Supplementary Note: Sequential mutations in a nanobody directed at UPF0102 protein AMJ80_09930

The target was the bacterial UPF0102 protein AMJ80_09930, and the binder was a nanobody (VHH). Residues are numbered sequentially along each chain.

Target sequence: MKKSTGNRGEKLACKYIKKHAMKILETNYRALRGEIDIIAQEDCRIVFIEVKTNNAGSGVPPELRVNPAKQRQIGKIAQAYLQKTGKYGIDCRFDVIGVILHDKGKHEITHIRDAFWLQGNI
Starting nanobody sequence: QVKLQESGGGLVQPGGSLRLSCASSVPISSLNLMGWYRQAPGKQRELVAGIIYGGGTKYADSVKGRFTISRDDAKNTVFLQMNSLTTEDTAVYYCNARIITRFREKEYWGQGTQVTVSS

This is the structural model for those sequences.
Amino acid sequence: MKKSTGNRGEKLACKYIKKHAMKILETNYRALRGEIDIIAQEDCRIVFIEVKTNNAGSGVPPELRVNPAKQRQIGKIAQAYLQKTGKYGIDCRFDVIGVILHDKGKHEITHIRDAFWLQGNI
Amino acid sequence: QVKLQESGGGLVQPGGSLRLSCASSVPISSLNLMGWYRQAPGKQRELVAGIIYGGGTKYADSVKGRFTISRDDAKNTVFLQMNSLTTEDTAVYYCNARIITRFREKEYWGQGTQVTVSS
Repeated sequence: MKKSTGNRGEKLACKYIKKHAMKILETNYRALRGEIDIIAQEDCRIVFIEVKTNNAGSGVPPELRVNPAKQRQIGKIAQAYLQKTGKYGIDCRFDVIGVILHDKGKHEITHIRDAFWLQGNI
Repeated sequence: QVKLQESGGGLVQPGGSLRLSCASSVPISSLNLMGWYRQAPGKQRELVAGIIYGGGTKYADSVKGRFTISRDDAKNTVFLQMNSLTTEDTAVYYCNARIITRFREKEYWGQGTQVTVSS
């Protein structure tokens, strides 16, 4: 099931983030009819994270590329978050975390830092 | 393999300008992200400016308003226009390209070009 696989992938991504010196600020942040999977903080930087998980049992790694339309959507939601929380002018980053679910509860994590950039200041 | 060749570095007085070029051995339309990093003696390499295919850009705070990254797909080249240079901009400048495939990321670096800002 796509939803349950995505939930497991997001839980694993959250565990990965915590192990790598990042603080989770939000999960499944919703605005503008869209969603950002994870919003985290690394040092003085806000990190907006898209989680990509394969279909359970497919054996095919997830697509790590974020298409331009999705990039723009994430960017708008990120701007809404920064405005709501008063974090103007803060350094920001957009990451992708790929989760590969294997048999027997095993998994692999791929973390792509700075996977895309928005035009100008956020 | 993608090969990146920087040019345009050199010695310049404070307040001056330089234009760096990074030529790619492959069409830059096939490279997802390209950018310029710099490394001053005794410091870590830092992102200066980046550009994605499709035109999105990012700048380090220290260079905003002074530096402009651009691309010319016909010349397979990314440029960094550096204006209002200060001694703090002295560093080796490296071109970087990243390809994010369906399953992995690949990253390529140029050899670097020295920029020295001095009276």

Structures and binding effects alike were computed, not measured, and experiments might show something different.

1. I52->D, in CDR2 of the nanobody, was checked in silico against the starting design and looked like a predicted binder upgrade. The starting design had no reliably placed complex, so the earlier role of I52 could not be described. In the candidate, the D52 side chain hydrogen-bonded to the backbone of target W117. A polar, charged side chain can make such a bond where isoleucine cannot, which may have contributed. The mutation was carried forward, and the candidate became the incumbent.

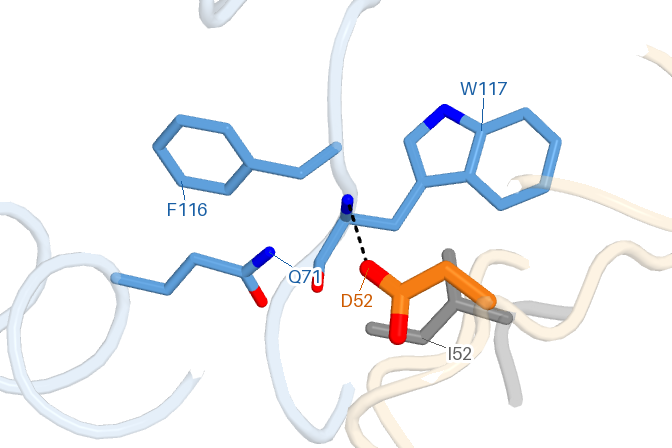
Close-up of I52->D, with the old side chain in gray, the new one in orange and target residues Q71, F116 and W117 in blue. Throughout, dashed lines are the polar contacts of just the one model drawn; some don't hold up in repeat predictions, and the text doesn't count them.

2. The L33->F change, in CDR1, seemed to hurt predicted binding. In the incumbent, L33 packed against A115 and W117 of the target. The candidate gave no dependable placement, so no contacts could be assigned to F33. Phenylalanine is also hydrophobic but bulkier, and the added size may have been poorly tolerated here. The incumbent was kept.

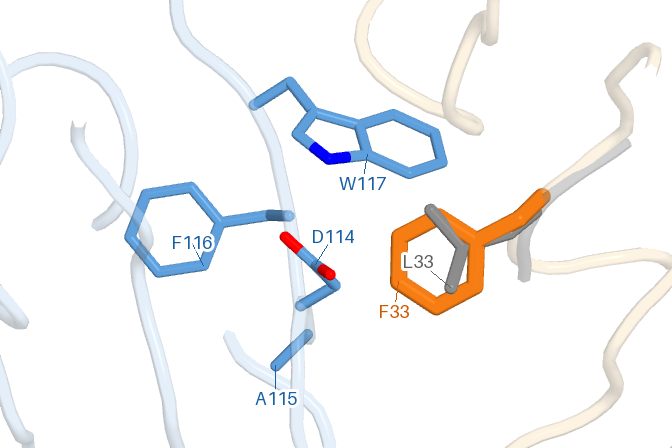
Close-up of L33->F with target residues D114, A115, F116 and W117.

3. Record for G50->P + R104->Y, in CDR2 and CDR3 respectively. Predicted outcome: a large loss of affinity. Both original residues had been marginal, G50 grazing target W117 and R104 grazing target L64. The candidate's pose was too uncertain to show what replaced those contacts. Proline is more rigid than glycine and may have disturbed the loop, but the pair alone could not show which mutation was responsible. Neither was retained.

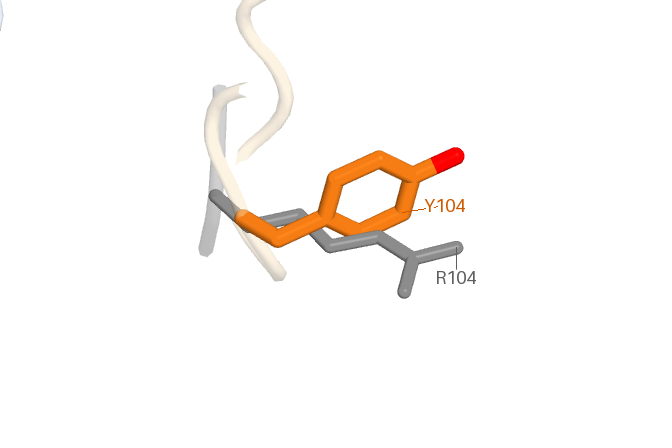
Close-up of R104->Y, with the candidate laid onto the earlier design's pose; no target residue is close enough to be drawn.

4. The G56->S candidate, altered in CDR2, was set against the incumbent, and its predicted binding to the target was found to be inferior. G56 had only light contact with target residues W117, L118 and Q119. No trustworthy pose was obtained with S56. Serine adds a small polar side chain, and even that may have been too much beside this stretch of the target. The incumbent stayed in place.

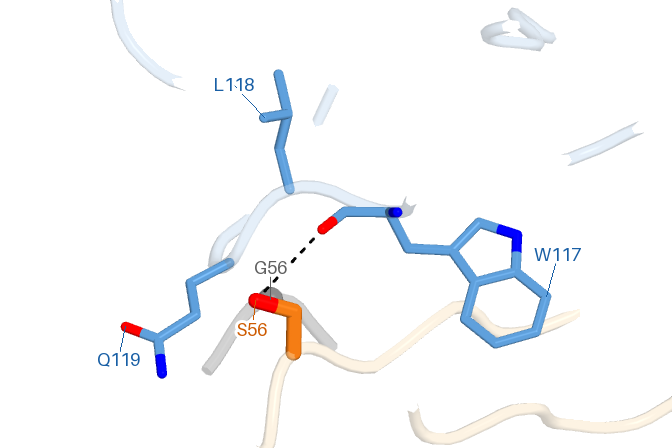
Close-up of G56->S with target residues W117, L118 and Q119.

5. In the presence of T57->H + R98->N, in CDR2 and CDR3, predicted binding to the target appeared greatly diminished. T57 had shared a backbone-to-backbone hydrogen bond with target L118, while the R98 side chain had hydrogen-bonded to the backbone of target R113 and D114. Neither interaction could be confirmed in the candidate, whose placement was unreliable. Asparagine is shorter than arginine and lacks its charge, a plausible part of the loss, though the two effects were not separated. Both mutations were dropped.

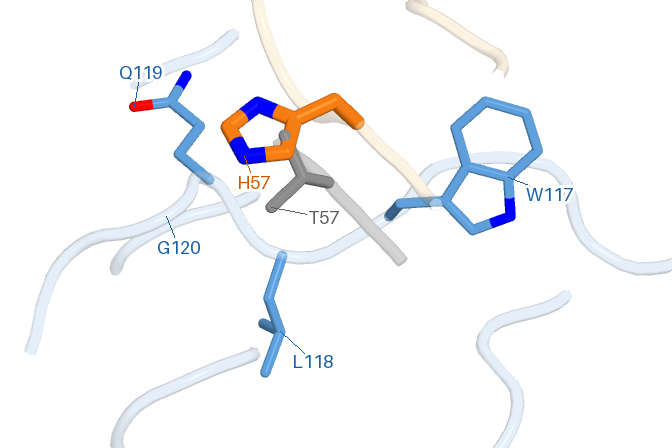
Close-up of T57->H with target residues W117, L118, Q119 and G120.

6. N32->W, in CDR1, was checked in silico and looked like a predicted binder upgrade. N32 had merely brushed target R65. W32 packed against target L64 and R65, and its side chain hydrogen-bonded to the backbone of A115. Elsewhere, the binder's Y53 gained packing on R65 and F103 gained packing on P62 and V99, while T57 lost its backbone bond to L118 and I100 lost its packing on R65 and A115. The large aromatic surface of tryptophan probably outweighed those losses. W32 was carried forward in a new incumbent.

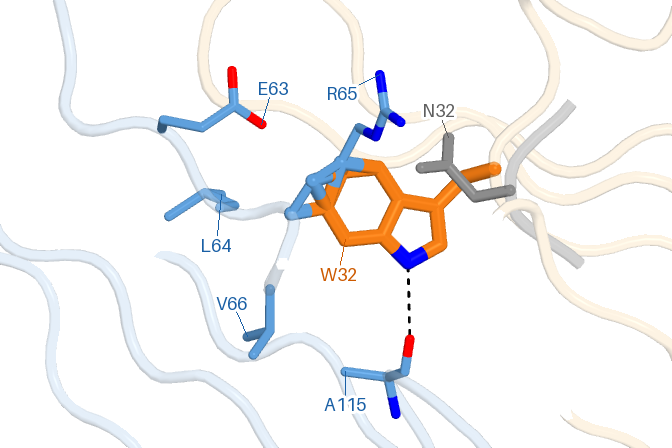
Close-up of N32->W with target residues E63, L64, R65, V66 and A115.

7. The G50->L + K58->P change, both in CDR2, seemed to hurt predicted binding severely. In the incumbent, G50 touched target W117 only lightly, whereas K58 packed against the same tryptophan. The model offered no firm pose for the candidate. Proline lacks the long, charged side chain of lysine, which may have mattered, but the contribution of G50->L could not be distinguished in this pair. The incumbent remained unchanged.

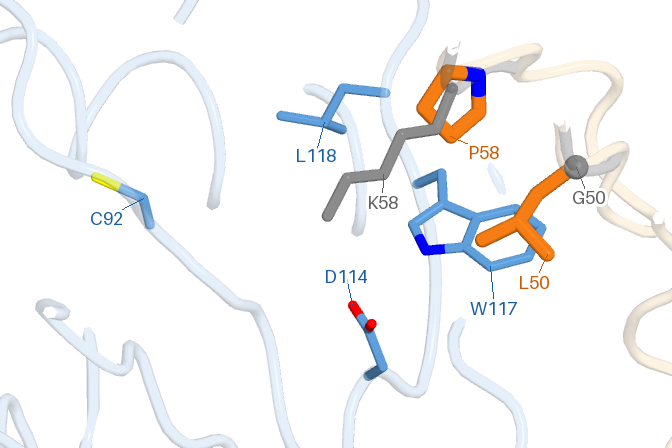
Close-up of K58->P and G50->L, with the candidate laid onto the earlier design's pose and target residues C92, D114, W117 and L118 drawn.

8. Record for L33->S + G54->S, in CDR1 and CDR2. Predicted outcome: a gain of affinity. S33 still packed against target W117, as L33 had. G54 had made no lasting contact, whereas S54 hydrogen-bonded to target Q71. The binder's W32 also gained packing on A115 and D52 on W117, although F103 gave up packing on V99, E108 and I109. The new polar contact at position 54 may have helped, but the mutations were not tested separately. Both entered the new incumbent.

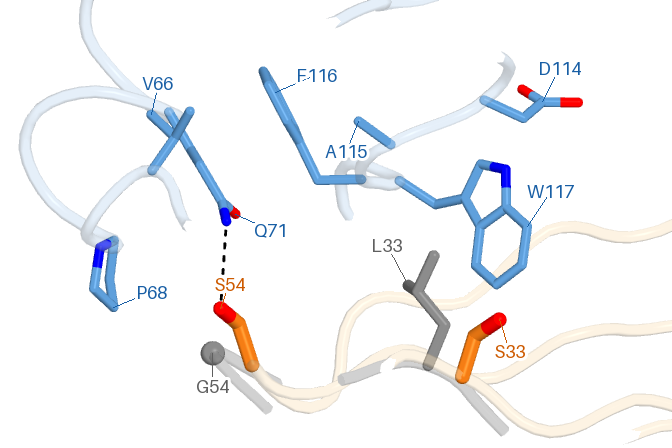
Close-up of L33->S and G54->S with target residues V66, P68, Q71, D114, A115, F116 and W117.

9. The R104->H candidate, altered in CDR3, was set against the incumbent, and its predicted binding to the target was found to be indistinguishable. Neither R104 nor H104 held a steady contact with the target. A side chain that does not engage the target would be expected to have little direct influence, consistent with this result. The incumbent was kept, with R104 in place.

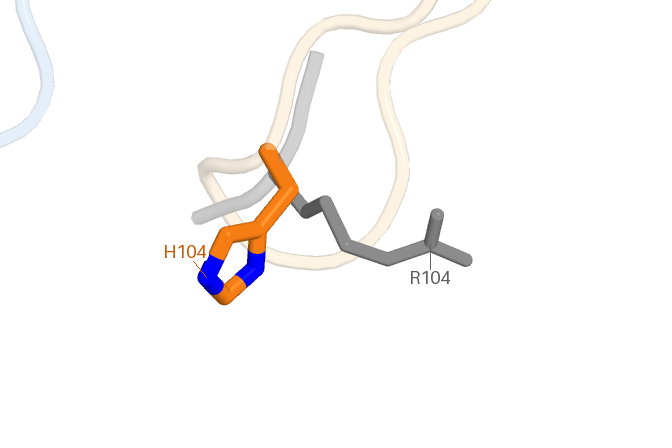
Close-up of R104->H; no target residue is close enough to be drawn.

10. In the presence of W32->N + S54->G, which restored the starting residues in CDR1 and CDR2, predicted binding to the target appeared greatly diminished. W32 had packed against target L64, R65, A115 and I112; N32 kept only the side-chain hydrogen bond to the backbone of A115. S54 had hydrogen-bonded to Q71, while G54 just grazed P68 and Q71. New packing by the binder's I100 on L64 and E105 on I112 did not compensate. Loss of the aromatic surface was a likely contributor, though the pair left the shares unresolved. W32 and S54 were retained.

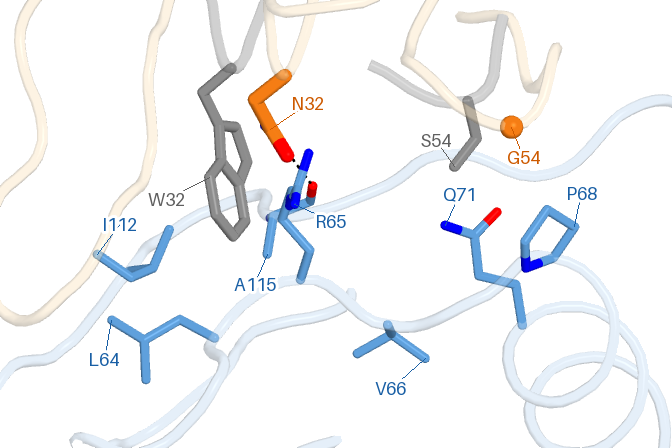
Close-up of W32->N and S54->G with target residues L64, R65, V66, P68, Q71, I112 and A115.

11. K58->R, in CDR2, was checked in silico and looked like a predicted binder upgrade. K58 had formed a salt bridge with target D114 and packed against W117, and R58 did both as well. The binder's F103 also regained packing on V99, E108 and I109. Arginine preserved the positive charge that suits an acidic partner, but the contacts at position 58 did not themselves explain the improvement. R58 was carried forward in the new incumbent.

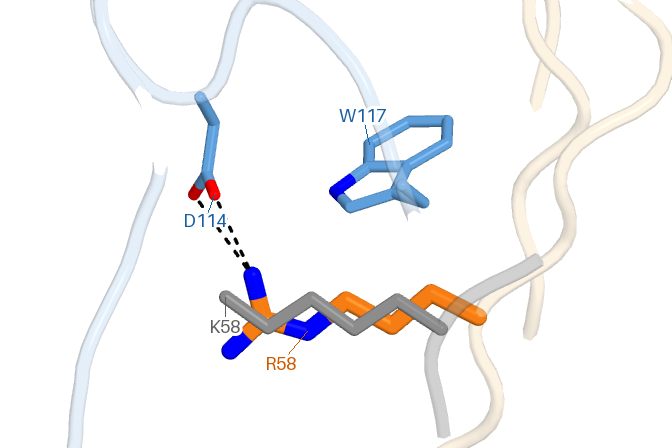
Close-up of K58->R with target residues D114 and W117.

12. The Y53->H + R98->Q change, in CDR2 and CDR3, seemed to hurt predicted binding severely. Y53 had packed against target R65, with its side chain hydrogen-bonded to the backbone of V66 and to Q71. The R98 side chain had hydrogen-bonded to the backbone of R113 and D114. The candidate had no well-supported pose in which to trace these contacts. Glutamine is polar but lacks arginine's charge, and histidine is smaller than tyrosine; either difference may have contributed. The incumbent was retained.

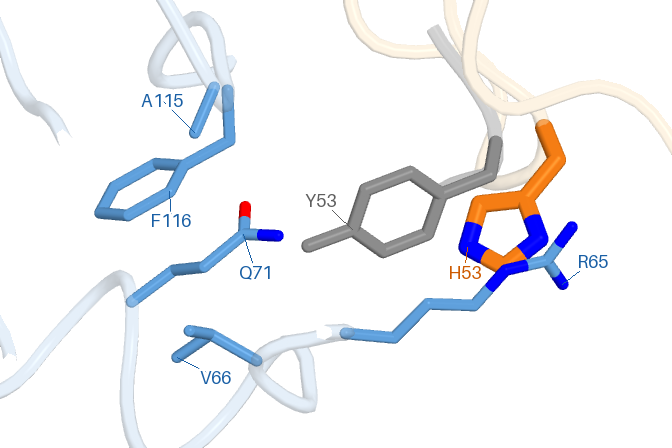
Close-up of Y53->H, with the candidate laid onto the earlier design's pose and target residues R65, V66, Q71, A115 and F116 drawn.

13. Record for F103->L, in CDR3. Predicted outcome: a loss of affinity. F103 had packed against a broad set of target residues: P62, L64, G98, V99, I100, E108, I109 and T110. L103 packed only on L64, I100 and T110, and its backbone gained a hydrogen bond to T110. Leucine is hydrophobic but smaller and not aromatic, so it probably covered less of this surface than the added bond could repay. F103 stayed in the incumbent.

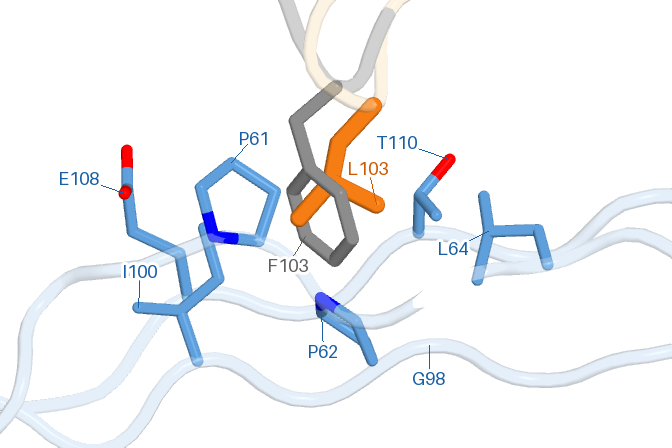
Close-up of F103->L with target residues P61, P62, L64, G98, I100, E108 and T110.

14. The G50->L candidate, altered in CDR2, was set against the incumbent, and its predicted binding to the target was found to be far inferior. This mutation had appeared earlier beside K58->P; here it was tested alone. G50 had touched target W117 only lightly, and the candidate's pose was not settled enough to describe L50. The result suggested that a bulky side chain at this position was itself unfavorable. G50 was kept.

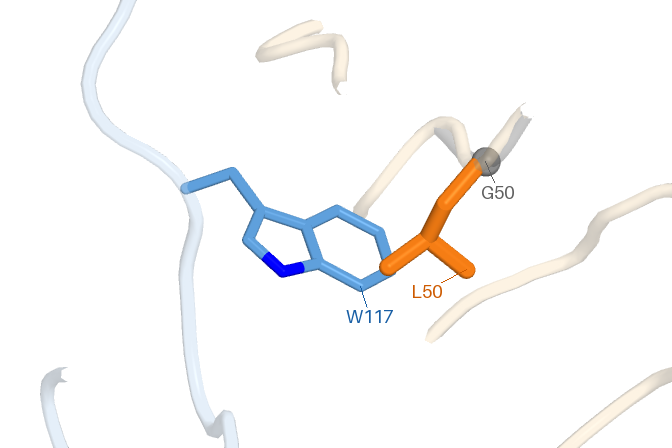
Close-up of G50->L, with the candidate laid onto the earlier design's pose and target residue W117 drawn.

15. In the presence of S54->N, in CDR2, predicted binding to the target appeared essentially unaffected. S54 had hydrogen-bonded to target Q71. N54 kept that bond, added a side-chain hydrogen bond to the backbone of V66 and packed against P68. Both residues are small, polar and uncharged, which may explain their similar standing, although the contacts did not show why the additions brought no advantage. The incumbent, with S54, was kept.

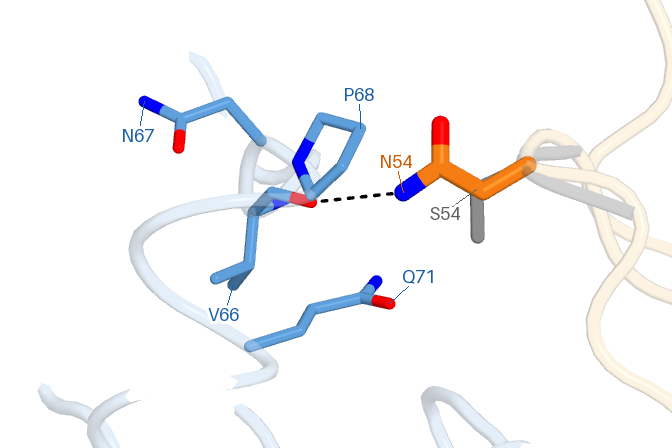
Close-up of S54->N with target residues V66, N67, P68 and Q71.

16. L31->D + S54->D, in CDR1 and CDR2, was checked in silico and looked like a severe predicted binder downgrade. The backbone of L31 had hydrogen-bonded to target R65, and S54 had hydrogen-bonded to Q71. The candidate lacked a credible pose, so the fate of both bonds was unknown. Two added negative charges may have disturbed this region, but the pair did not show which one mattered. Neither was carried forward.

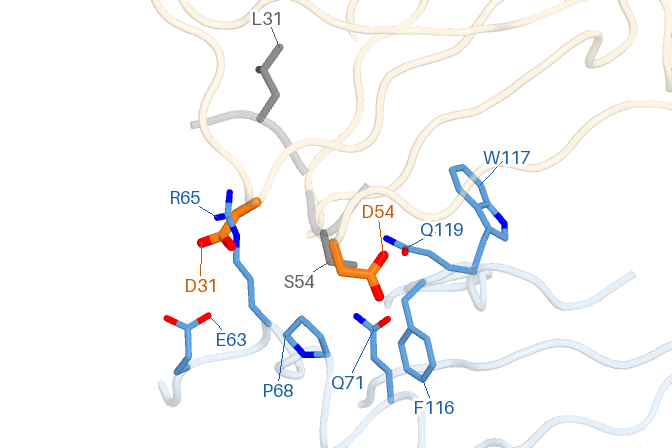
Close-up of S54->D and L31->D, with the candidate laid onto the earlier design's pose and target residues E63, R65, P68, Q71, F116, W117 and Q119 drawn.

17. The I100->V + R102->D change, both in CDR3, seemed to help predicted binding. I100 had packed against target I112; the slightly smaller V100 only skimmed L64 and I112. Position 102 had no steady target contact before or after the change. The binder's E105 gained packing on I112, but these modest differences did not clearly explain the improvement, nor could it be assigned to either mutation. V100 and D102 were both carried forward in the new incumbent.

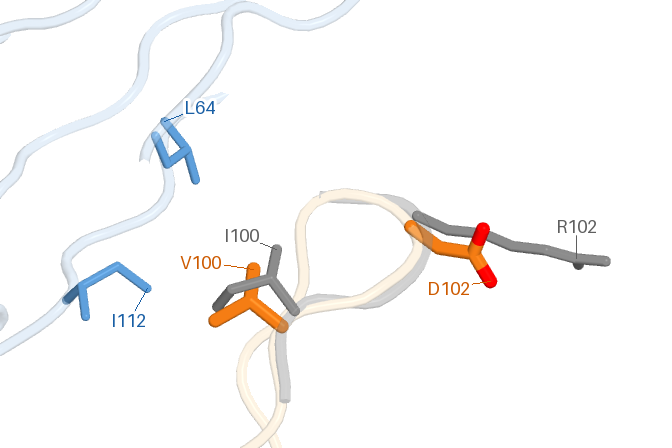
Close-up of I100->V and R102->D with target residues L64 and I112.

18. Record for G50->F + S54->D, both in CDR2. Predicted outcome: a large loss of affinity. F50 did little more than G50, lightly touching target D114 and W117 where glycine had touched W117 alone. S54 had hydrogen-bonded to Q71; D54 packed against P68 instead. Exchanging a neutral polar side chain for a charged one may have been costly, but the bulk added at position 50 was an equally open explanation. The incumbent was kept.

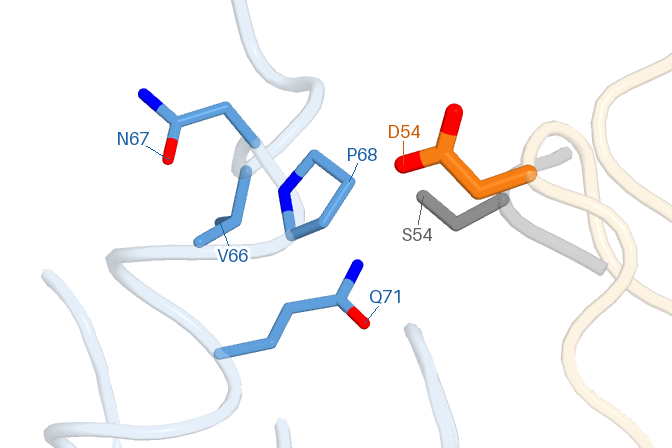
Close-up of S54->D with target residues V66, N67, P68 and Q71.

The overall best was therefore candidate 17, predicted to be far better than the starting design. It carried N32->W, L33->S, I52->D, G54->S, K58->R, I100->V and R102->D, and its modelled interface was confident. In that final model, R58 formed its salt bridge with target D91.

Final nanobody sequence: QVKLQESGGGLVQPGGSLRLSCASSVPISSLWSMGWYRQAPGKQRELVAGIDYSGGTRYADSVKGRFTISRDDAKNTVFLQMNSLTTEDTAVYYCNARIVTDFREKEYWGQGTQVTVSS

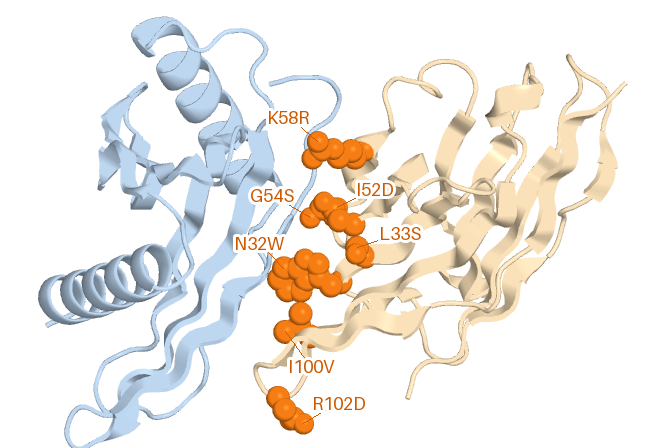
The whole final complex, with the target in pale blue, the binder in pale orange and the side chains that differ from the starting design as orange spheres.

What the predictions favored for this target was a nanobody that pairs broad aromatic packing with well-placed polar contacts. In CDR1, position 32 favored tryptophan, which covered target L64, R65, A115 and I112. Position 33 did not favor phenylalanine; serine was accepted there, though only alongside G54->S. In CDR3, position 103 favored phenylalanine over leucine across the strand surface around V99, I100 and E108.

In CDR2, position 52 favored aspartate, bonded to the backbone of W117, and position 58 favored a long, positively charged side chain, with arginine ahead of lysine, facing W117 and nearby acidic residues. Position 54 favored a small, neutral polar residue, serine or asparagine, near Q71. Aspartate there fared poorly, but only in pairs. Tyrosine at 53 and arginine at 98 made several contacts and are best left alone, although their replacements were never tested individually.

The predictions advised against bulk at position 50, most clearly shown by leucine alone, and against serine at 56. Position 104 was tolerant of histidine. The benefit of valine at 100 with aspartate at 102 remained shared and unexplained.